A phenylalanine on a helix is the landmark of this site, which mixes greasy side chains with charged ones. The target is a plasmid stabilization system protein from Limnochorda pilosa, and the binder is a nanobody. All structures and outcomes here are computed rather than measured, so read every effect on binding as a prediction.

The target sequence: MGRVRFHEQAEQELVDAARYYESKSPGLGFAFLDEVERATAEIVEHPEAAPRIRGLIRRKLVRRFPYSVMYSAENDVVRMLAIANQKRRPTTGVDVNNWATRCESQWYIQLSPQSSLALGRPGA

The starting nanobody: EVQLQASGGGLVQAGGSLRLSCAASRSLLVVKGSGWYRQAPGKQRELVASIRRNGKTNYPDSVKGRFAISRDNAENTVYLQMNSLKPEDTAVYYCNTEWFLSQDFWGQGTQVTVSS

Computed backbone of the complex, before any changes:
């Protein structure tokens, strides 16, 4: 399995959603983050399983929450493009074009869901 | 990219107190947890306090009851309150966060020196 990268704007969307849910009920933001972690692990395990919505962009539903992870998988790299709220408005062509722009950008946070952190922490 | 800045170290008399701060460049809401570690000369780095996303804390016996970790998500800062300091607490103190999907980030160390 190749590398996982998380676009900085997608990270901001994740933070905003987690803050929203935590404001609704203590611990709900944590539950949301747990479900996004689960979706990310499933994407890494089967990067071509989720349906394409346009071009190389695929959509993975987040369990329990009206959110989706938008991602692409090319050349052994999984790029997490967006954390999008699907309940509040339909996905539009403008949204997809914005996500395609992220796919081409260099502003990614390096993530390794399993391999880099399974063996312990530095200095632990 | 996450940057952590640890501060608040210094020289203190035995029995004194210090509060260390670890300011993060990104929201701490999405980290799995944060911790403080220390390393004295010739020793391995050891955990002295951790706080999980849900607020659960953990301390080794050597500091339990004397040290308290806390987190201020609005300030993106993790604190270590150190009370009843002993000369054996002398070390460089490091903070870390375990980022979303288990990636660790580390701050620069801050020196704590406890004189007798």
């Amino acid at each position: 399995m190749g590398r996982v990268r998380f676009h900085e704007q997608a990270e901001q969307e994740l933070v905003d959603a987690a803050r929203y849910y935590e404001s609704k009920s203590p611990g709900l933001g944590f539950a949301f983050l747990d479900e996004v972690e689960r979706a990310t692990a499933e994407i890494v395990e089967h990067p071509e399983a989720a349906p394409r919505i346009r071009g190389l962009i695929r959509r993975k539903l987040v369990r329990r929450f009206p959110y989706s992870v938008m991602y692409s998988a090319e050349n052994d790299v999984v790029r997490m493009l967006a954390i999008a709220n699907q309940k509040r408005r339909p996905t539009t062509g403008v949204d997809v074009n914005n996500w395609a722009t992220r796919c081409e950008s260099q502003w990614y946070i390096q993530l390794s869901p399993q391999s880099s952190l399974a063996l312990g922490r530095p200095g632990a | 990219e996450v940057q952590l800045q640890a501060s608040g170290g210094g020289l203190v008399q035995a029995g004194g107190s210090l509060r260390l701060s670890c300011a993060a460049s990104r929201s701490l809401l999405v980290v799995k947890g944060s911790g403080w570690y220390r390393q004295a000369p010739g020793k391995q780095r050891e955990l002295v306090a951790s706080i999980r996303r849900n607020g659960k804390t953990n301390y080794p016996d050597s500091v339990k009851g004397r040290f308290a970790i806390s987190r201020d998500n609005a300030e993106n800062t993790v604190y270590l309150q150190m009370n009843s300091l002993k000369p054996e607490d002398t070390a460089v103190y490091y903070c870390n966060t375990e980022w979303f999907l288990s990636q660790d980030f580390w701050g620069q160390g801050t020196q704590v020196t406890v004189s007798s």

Residues are numbered sequentially along each chain, not by an antibody scheme. The landmark is the target's Phe30, which the binder meets through CDR2, while CDR1 and CDR3 cover the neighboring surface. Each trial mutates the reference, meaning the best design so far, and is compared with it.

What does R53W+F100H do to the starting design? The binder's Arg53, in CDR2, lies against the target's Phe30 and Leu33 and forms salt bridges with Asp34 and Glu37. Its Phe100, in CDR3, sits among the target's Phe6, Leu14, Val36 and Glu37. The variant ranks worse and cannot be placed reliably. Lost charge pairing or a more polar ring in a greasy hollow could be responsible.

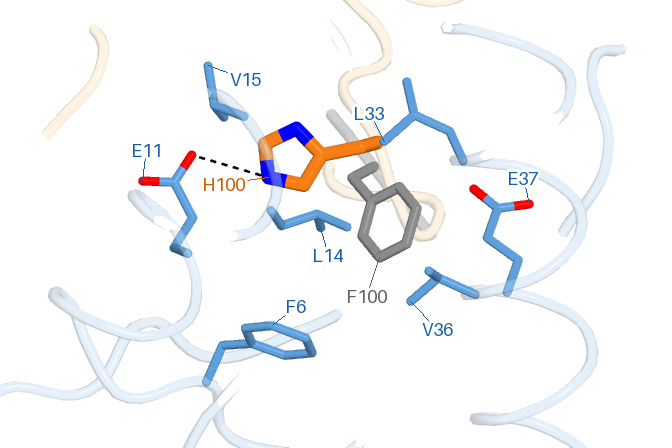
F100H near the target's Phe6, Leu14, Val36 and Glu37, with the old side chain gray, the new one orange and target residues blue. Only one of the repeated predictions is pictured each time, with dashes for its possible hydrogen bonds; some don't hold up in repeat predictions, and the text doesn't count them.

How does L29F fare in CDR1, where the binder's leucine rests on the target's Ala18 and Arg19? It ranks better and becomes the reference. The ring keeps those contacts and reaches the target's Glu22 and Phe30, and in the shifted pose the binder's Trp99 meets the target's Phe6. Covering more of the helical surface probably helps.

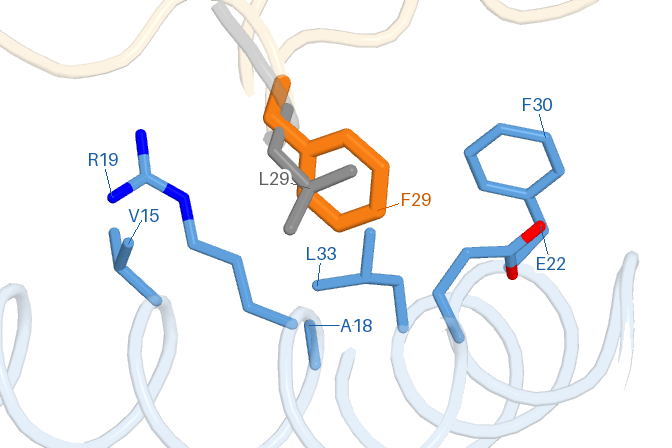
L29F beside the target's Ala18, Arg19, Glu22 and Phe30.

What comes of the aromatic substitutions R26Y+R53Y+F105W? The binder's Arg26, in CDR1, pairs with the target's Glu11 and touches Ile109. Its Arg53 pairs with the target's Asp34 beside Phe30 and Leu33, and its Phe105, in CDR3, lies on the target's Ile109 and Leu111. This trial ranks far worse, with no dependable pose. Tyrosine cannot replace arginine's charge, a plausible cost, though the tryptophan may also crowd the interface.

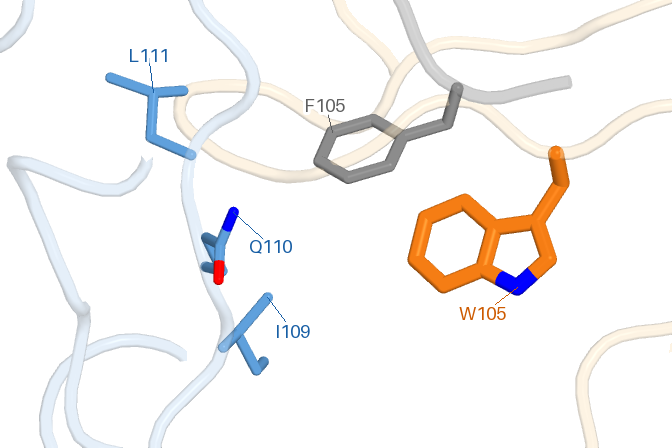
F105W next to the target's Ile109, Gln110 and Leu111.

And S27Q+F100L+L101P? In CDR1, the binder's Ser27 touches the target's Val15 and hydrogen-bonds to Arg19. Its Phe100 occupies the hollow by the target's Phe6, and its Leu101 touches the target's Ala41 and makes a backbone hydrogen bond to Glu37. The ranking is far worse, and the binder's position becomes uncertain. Proline lacks a backbone NH to donate and leucine offers less surface than phenylalanine, but neither can be singled out.

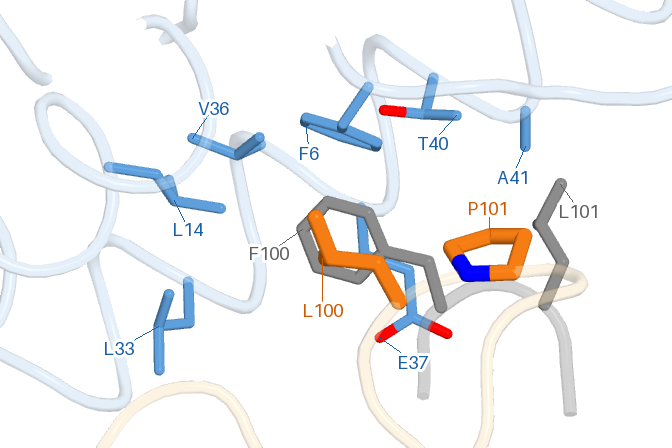
F100L and L101P with the target's Phe6, Leu14, Glu37 and Ala41.

Does E98D matter, given that this CDR3 glutamate has no steady contact with the target? The variant ranks worse. Aspartate makes no lasting contact either, but the binder's Arg26 and Ser27 lose packing on the target's Glu11 and Val15, and its Leu101 loses the backbone bond to Glu37. Meanwhile the binder's Arg53 and Leu101 gain the target's Glu37 and Thr40, respectively. The effect seems indirect, perhaps through loop shape.

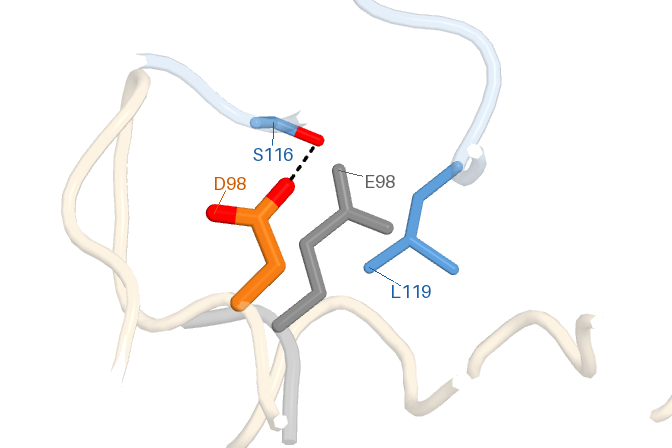
E98D with the target's Ser116 and Leu119.

What about Q103L, at a CDR3 glutamine that leans on the target's Leu111? It ranks worse than the reference, and no trustworthy pose emerges. Leucine against leucine looks chemically reasonable, so the contacts leave this result unexplained.

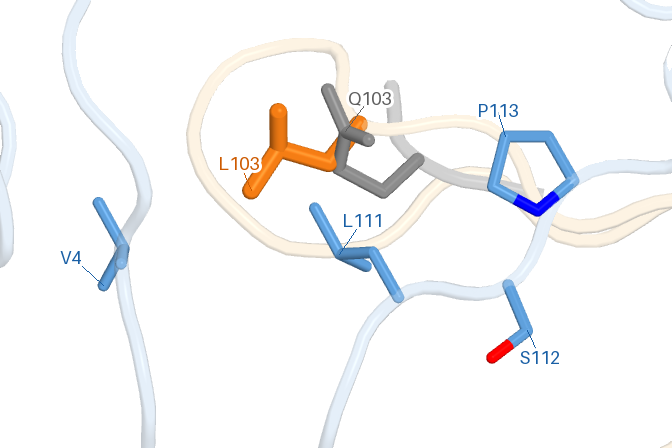
Q103L near the target's Val4, Leu111, Ser112 and Pro113.

How does V30L+Q103D compare? The binder's Val30, in CDR1, touches the target's Val15 and Leu33, while its Gln103 rests on the target's Leu111. The pair ranks worse and leaves the docking unresolved. Aspartate is a poor partner for a greasy side chain, but this trial cannot separate its effect from that of the larger residue in CDR1.

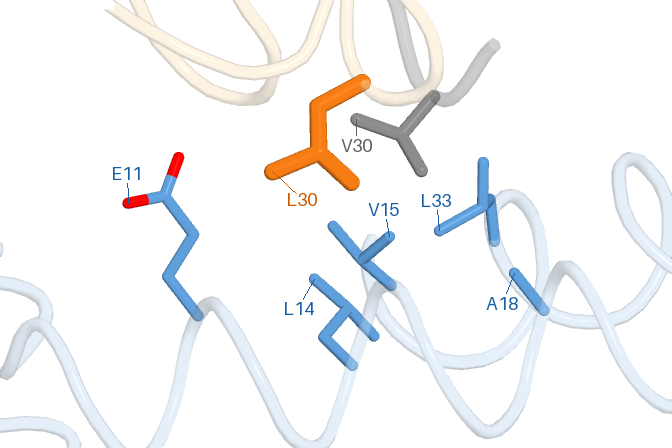
V30L among the target's Leu14, Val15, Ala18 and Leu33.

What if Q103R puts a positive charge where the binder's glutamine meets the target's Leu111? Worse is how it ranks. Arginine still touches that leucine, but the pose moves, and the binder's Lys32 and Leu101 lose their salt bridge and backbone bond to the target's Glu37. The binder's Arg53 picks up that glutamate and its Leu101 reaches the target's Thr40, apparently without making up the loss.

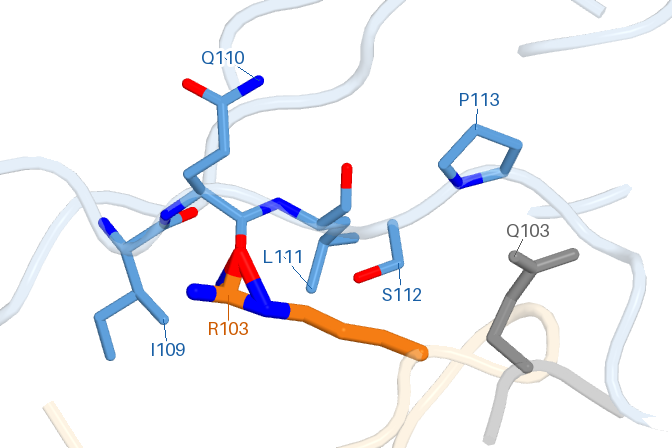
Q103R beside the target's Ile109, Leu111 and Ser112.

Where does F29I+V30L+D104K land? The binder's Phe29 covers the target's Ala18, Arg19, Glu22 and Phe30, its Val30 touches the target's Val15 and Leu33, and its Asp104, in CDR3, has no steady partner. The combination ranks better, and all its mutations carry forward.

The binder's Ile29 now lies on the target's Val15, Ala18 and Arg19, its Leu30 adds the target's Glu11 and Leu14, and its Lys104 remains unpaired. As the pose shifts, the binder's Phe100 gains the target's Leu33 and its Leu101 gains Thr40, while its Lys32, Arg53 and Trp99 give up some packing. A snugger hydrophobic center is a likely explanation, though no single mutation can take the credit.

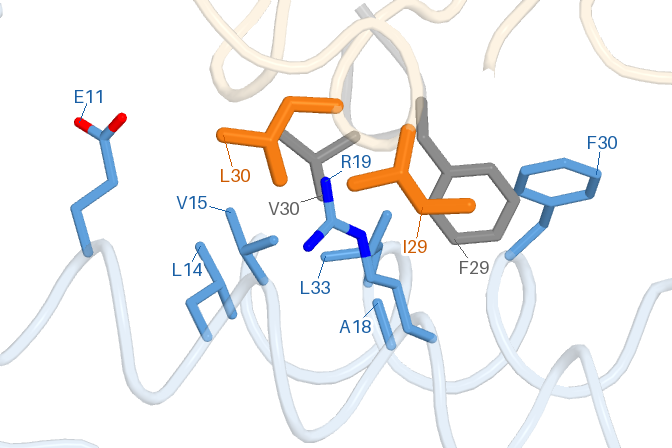
F29I and V30L with the target's Leu14, Val15, Ala18, Arg19 and Leu33.

What happens with I29Y+L30W+F100D? The binder's Ile29 rests by the target's Val15, Ala18 and Arg19, and its Leu30 and Phe100 share the target's Leu14 and Leu33. The design ranks far worse and finds no convincing placement. Tryptophan may be too bulky here, and aspartate would bring a negative charge into a greasy hollow beside the target's Glu37.

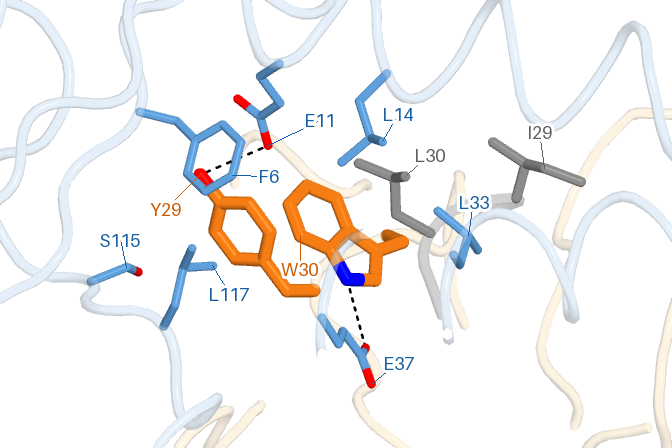
L30W and I29Y with the target's Phe6, Glu11, Leu14 and Leu33.

How about L30P+R53N? The binder's Leu30 contacts the target's Glu11, Leu14, Val15 and Leu33, and its Arg53 lies on the target's Phe30 while pairing with Asp34. This variant ranks far worse. In the altered pose, proline keeps only the target's Val15, asparagine keeps Phe30 without the salt bridge, and the binder's Ile29 slips off Val15. Thinner packing and lost charge pairing probably both contribute.

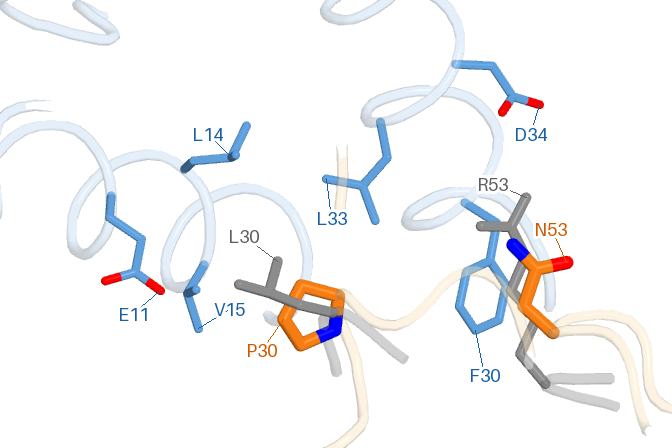
L30P and R53N near the target's Val15, Phe30, Leu33 and Asp34.

What is the effect of R26I+F100A? The binder's Arg26 pairs with the target's Glu11 and touches Ile109, and its Phe100 nestles among the target's Phe6, Leu14, Leu33, Val36 and Glu37. Together they rank far worse, with no well-defined complex. Isoleucine cannot form the salt bridge and alanine would leave the hollow mostly empty, so either could explain the drop.

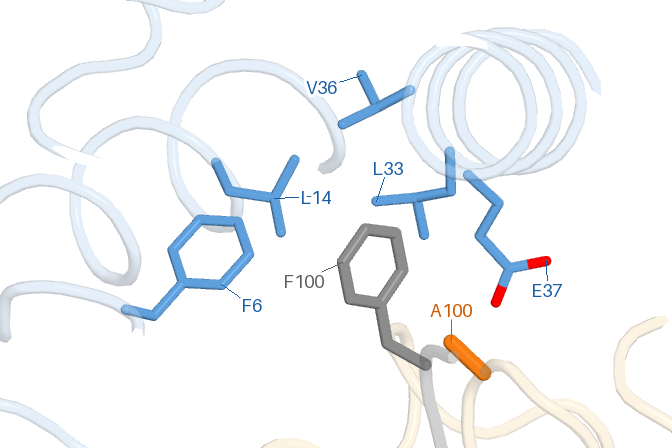
F100A, with the variant laid onto the earlier design's pose, among the target's Phe6, Leu14, Leu33, Val36 and Glu37.

How does R53Y+Q103S+K104D turn out? The binder's Arg53 engages the target's Phe30 and Asp34. Its Gln103 touches the target's Leu111 and hydrogen-bonds to the backbone of Ser112, and its Lys104 holds no steady contact. The trial ranks far worse, and the pose is too uncertain to read. Losing the arginine's charge is again a suspect, alongside serine's shorter reach and the charge reversal in CDR3.

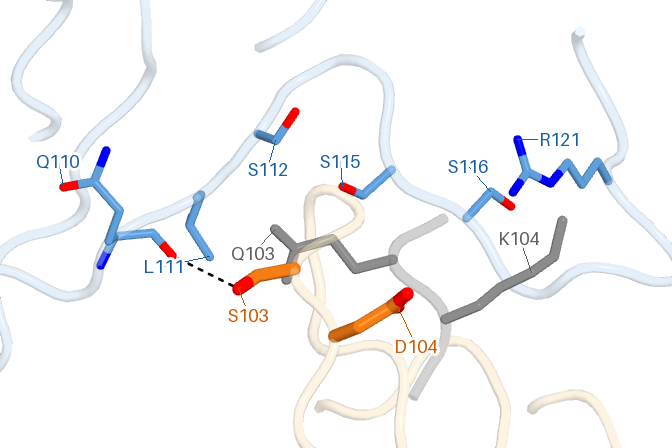
Q103S and K104D near the target's Leu111, Ser112, Ser115 and Arg121.

What does W99L change, when this CDR3 tryptophan has no lasting target contact in the reference? On its own it ranks far worse, and the binder has no reliable placement. Direct contacts do not account for this. The large ring may support the loop that presents the binder's Phe100.

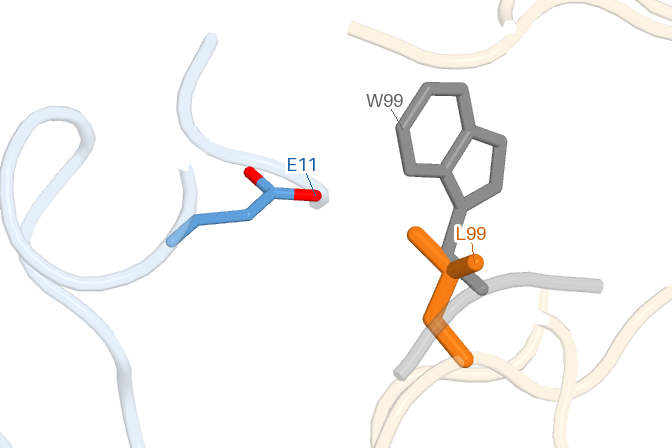
W99L with the target's Glu11.

And S102T, which adds a methyl group to a CDR3 serine that only grazes the target's Glu37 and Ser116? The ranking comes out far worse. The pose moves, and threonine just brushes the target's Gln114. Such faint contacts explain little, but a branched side chain may disturb the loop's conformation.

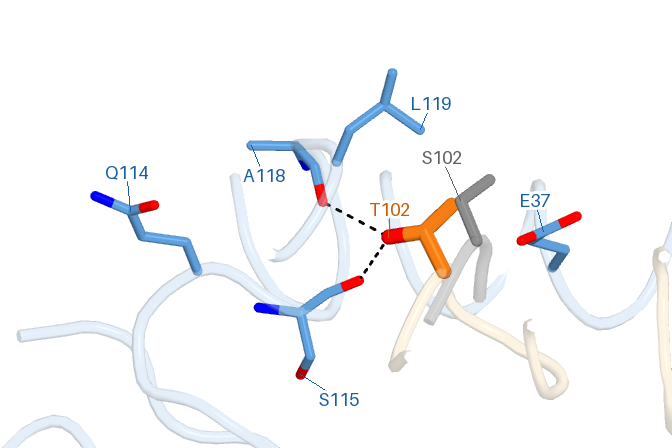
S102T near the target's Glu37, Gln114 and Ser115.

What does Q103D do alone, replacing the binder's glutamine that touches the target's Leu111 and bonds to the Ser112 backbone? It ranks far worse. Aspartate holds no steady contact, the pose changes, and the binder's Leu101 loses its backbone bond to the target's Glu37. A short acidic side chain seems ill suited here, which may also explain the earlier V30L+Q103D result.

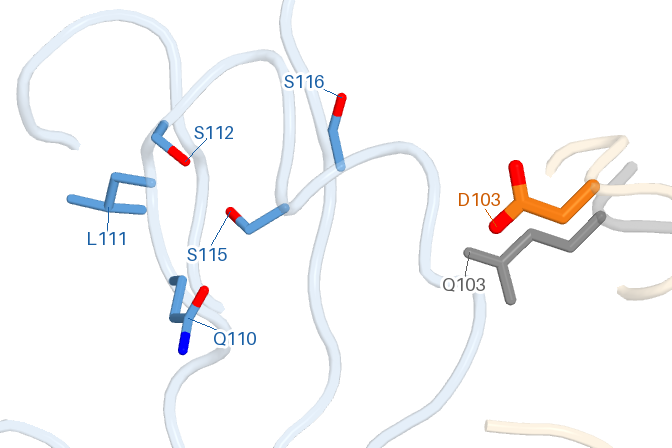
Q103D beside the target's Gln110, Leu111 and Ser112.

How does S34A+Q103L fare? The binder's Ser34, in CDR1, has no steady target contact, and its Gln103 engages the target's Leu111 and Ser112. The pair ranks better and becomes the reference. Alanine also stays clear of the target, while leucine lightly brushes the target's Ile109, Gln110 and Ser115 in a shifted pose. The contacts do not explain the gain. Since Q103L alone ranks worse on an earlier reference, the difference may lie in S34A, the intervening mutations or their combination.

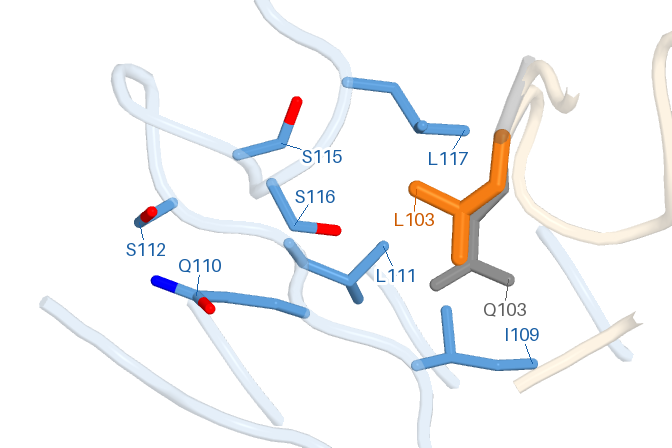
Q103L with the target's Ile109, Gln110, Leu111 and Ser115.

What follows from G33R+R52K+E98D, at positions in CDR1, CDR2 and CDR3 that have no steady hold on the target? The design ranks about the same, so the reference stays. The pose shifts, but none of the new side chains finds a lasting partner. The earlier cost of E98D is not evident here, perhaps because its surroundings differ.

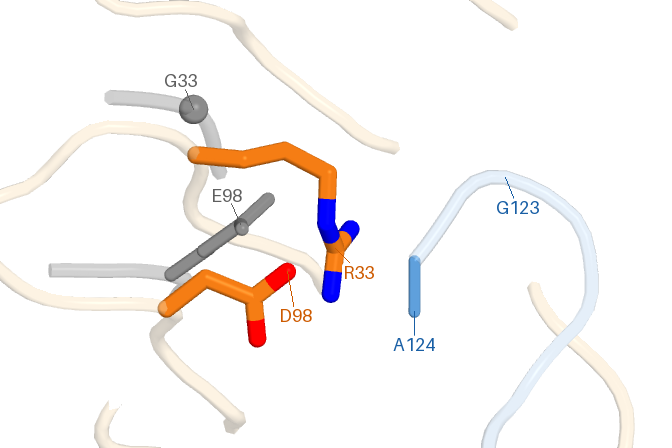
G33R and E98D with the target's Gly123 and Ala124.

The best design overall is the one produced by S34A+Q103L, which carries L29I+V30L+S34A+Q103L+D104K relative to the start. It ranks far better than the starting nanobody, and its interface is predicted with confidence.

Its sequence: EVQLQASGGGLVQAGGSLRLSCAASRSLILVKGAGWYRQAPGKQRELVASIRRNGKTNYPDSVKGRFAISRDNAENTVYLQMNSLKPEDTAVYYCNTEWFLSLKFWGQGTQVTVSS

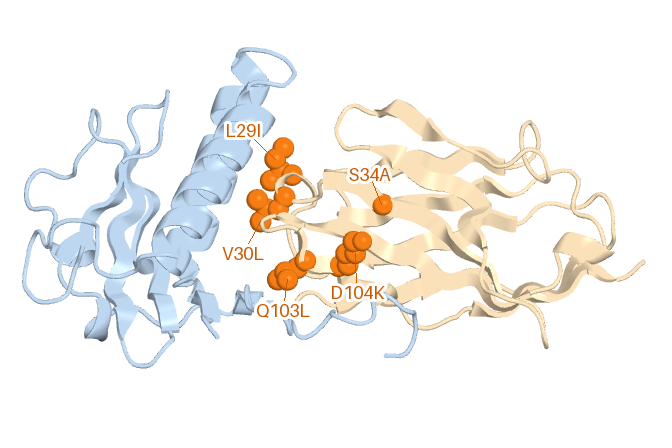
The whole final complex, with the target pale blue, the binder pale orange and the side chains that differ from the start as orange spheres.

So what does this target want from a binder? The predictions favor a hydrophobic center. The binder's Phe100 sits among the target's Phe6, Leu14, Leu33, Val36, Glu37 and Trp107, and its Leu30 covers the target's Leu14, Val15, Leu33 and Trp107. The binder's Trp99 also rests on the target's Trp107 in the final model. Binder position 29 suits a hydrophobic side chain over the target's Ala18 and Arg19, with isoleucine and phenylalanine both appearing in improved designs.

Around that center, the models favor positive charges facing the target's acids: the binder's Arg26 with Glu11, Lys32 with Glu37, and Arg53 with Asp34, where the arginine also lies on the target's Phe30. The binder's Ser27 hydrogen-bonds to the target's Arg19, and its Leu101 bonds through its backbone to the target's Glu37 while packing on Thr40 and Ile109.

The clearest things to avoid, as predicted from single mutations, are leucine at binder position 99, threonine at 102, and aspartate or arginine at 103. Every variant that replaces the binder's Arg26, Arg53 or Phe100, or puts proline at 30 or 101, also ranks worse, although always in company with other mutations. The predictions therefore favor keeping the greasy center and its charged rim, and treating CDR3 with care even where it hardly meets the target.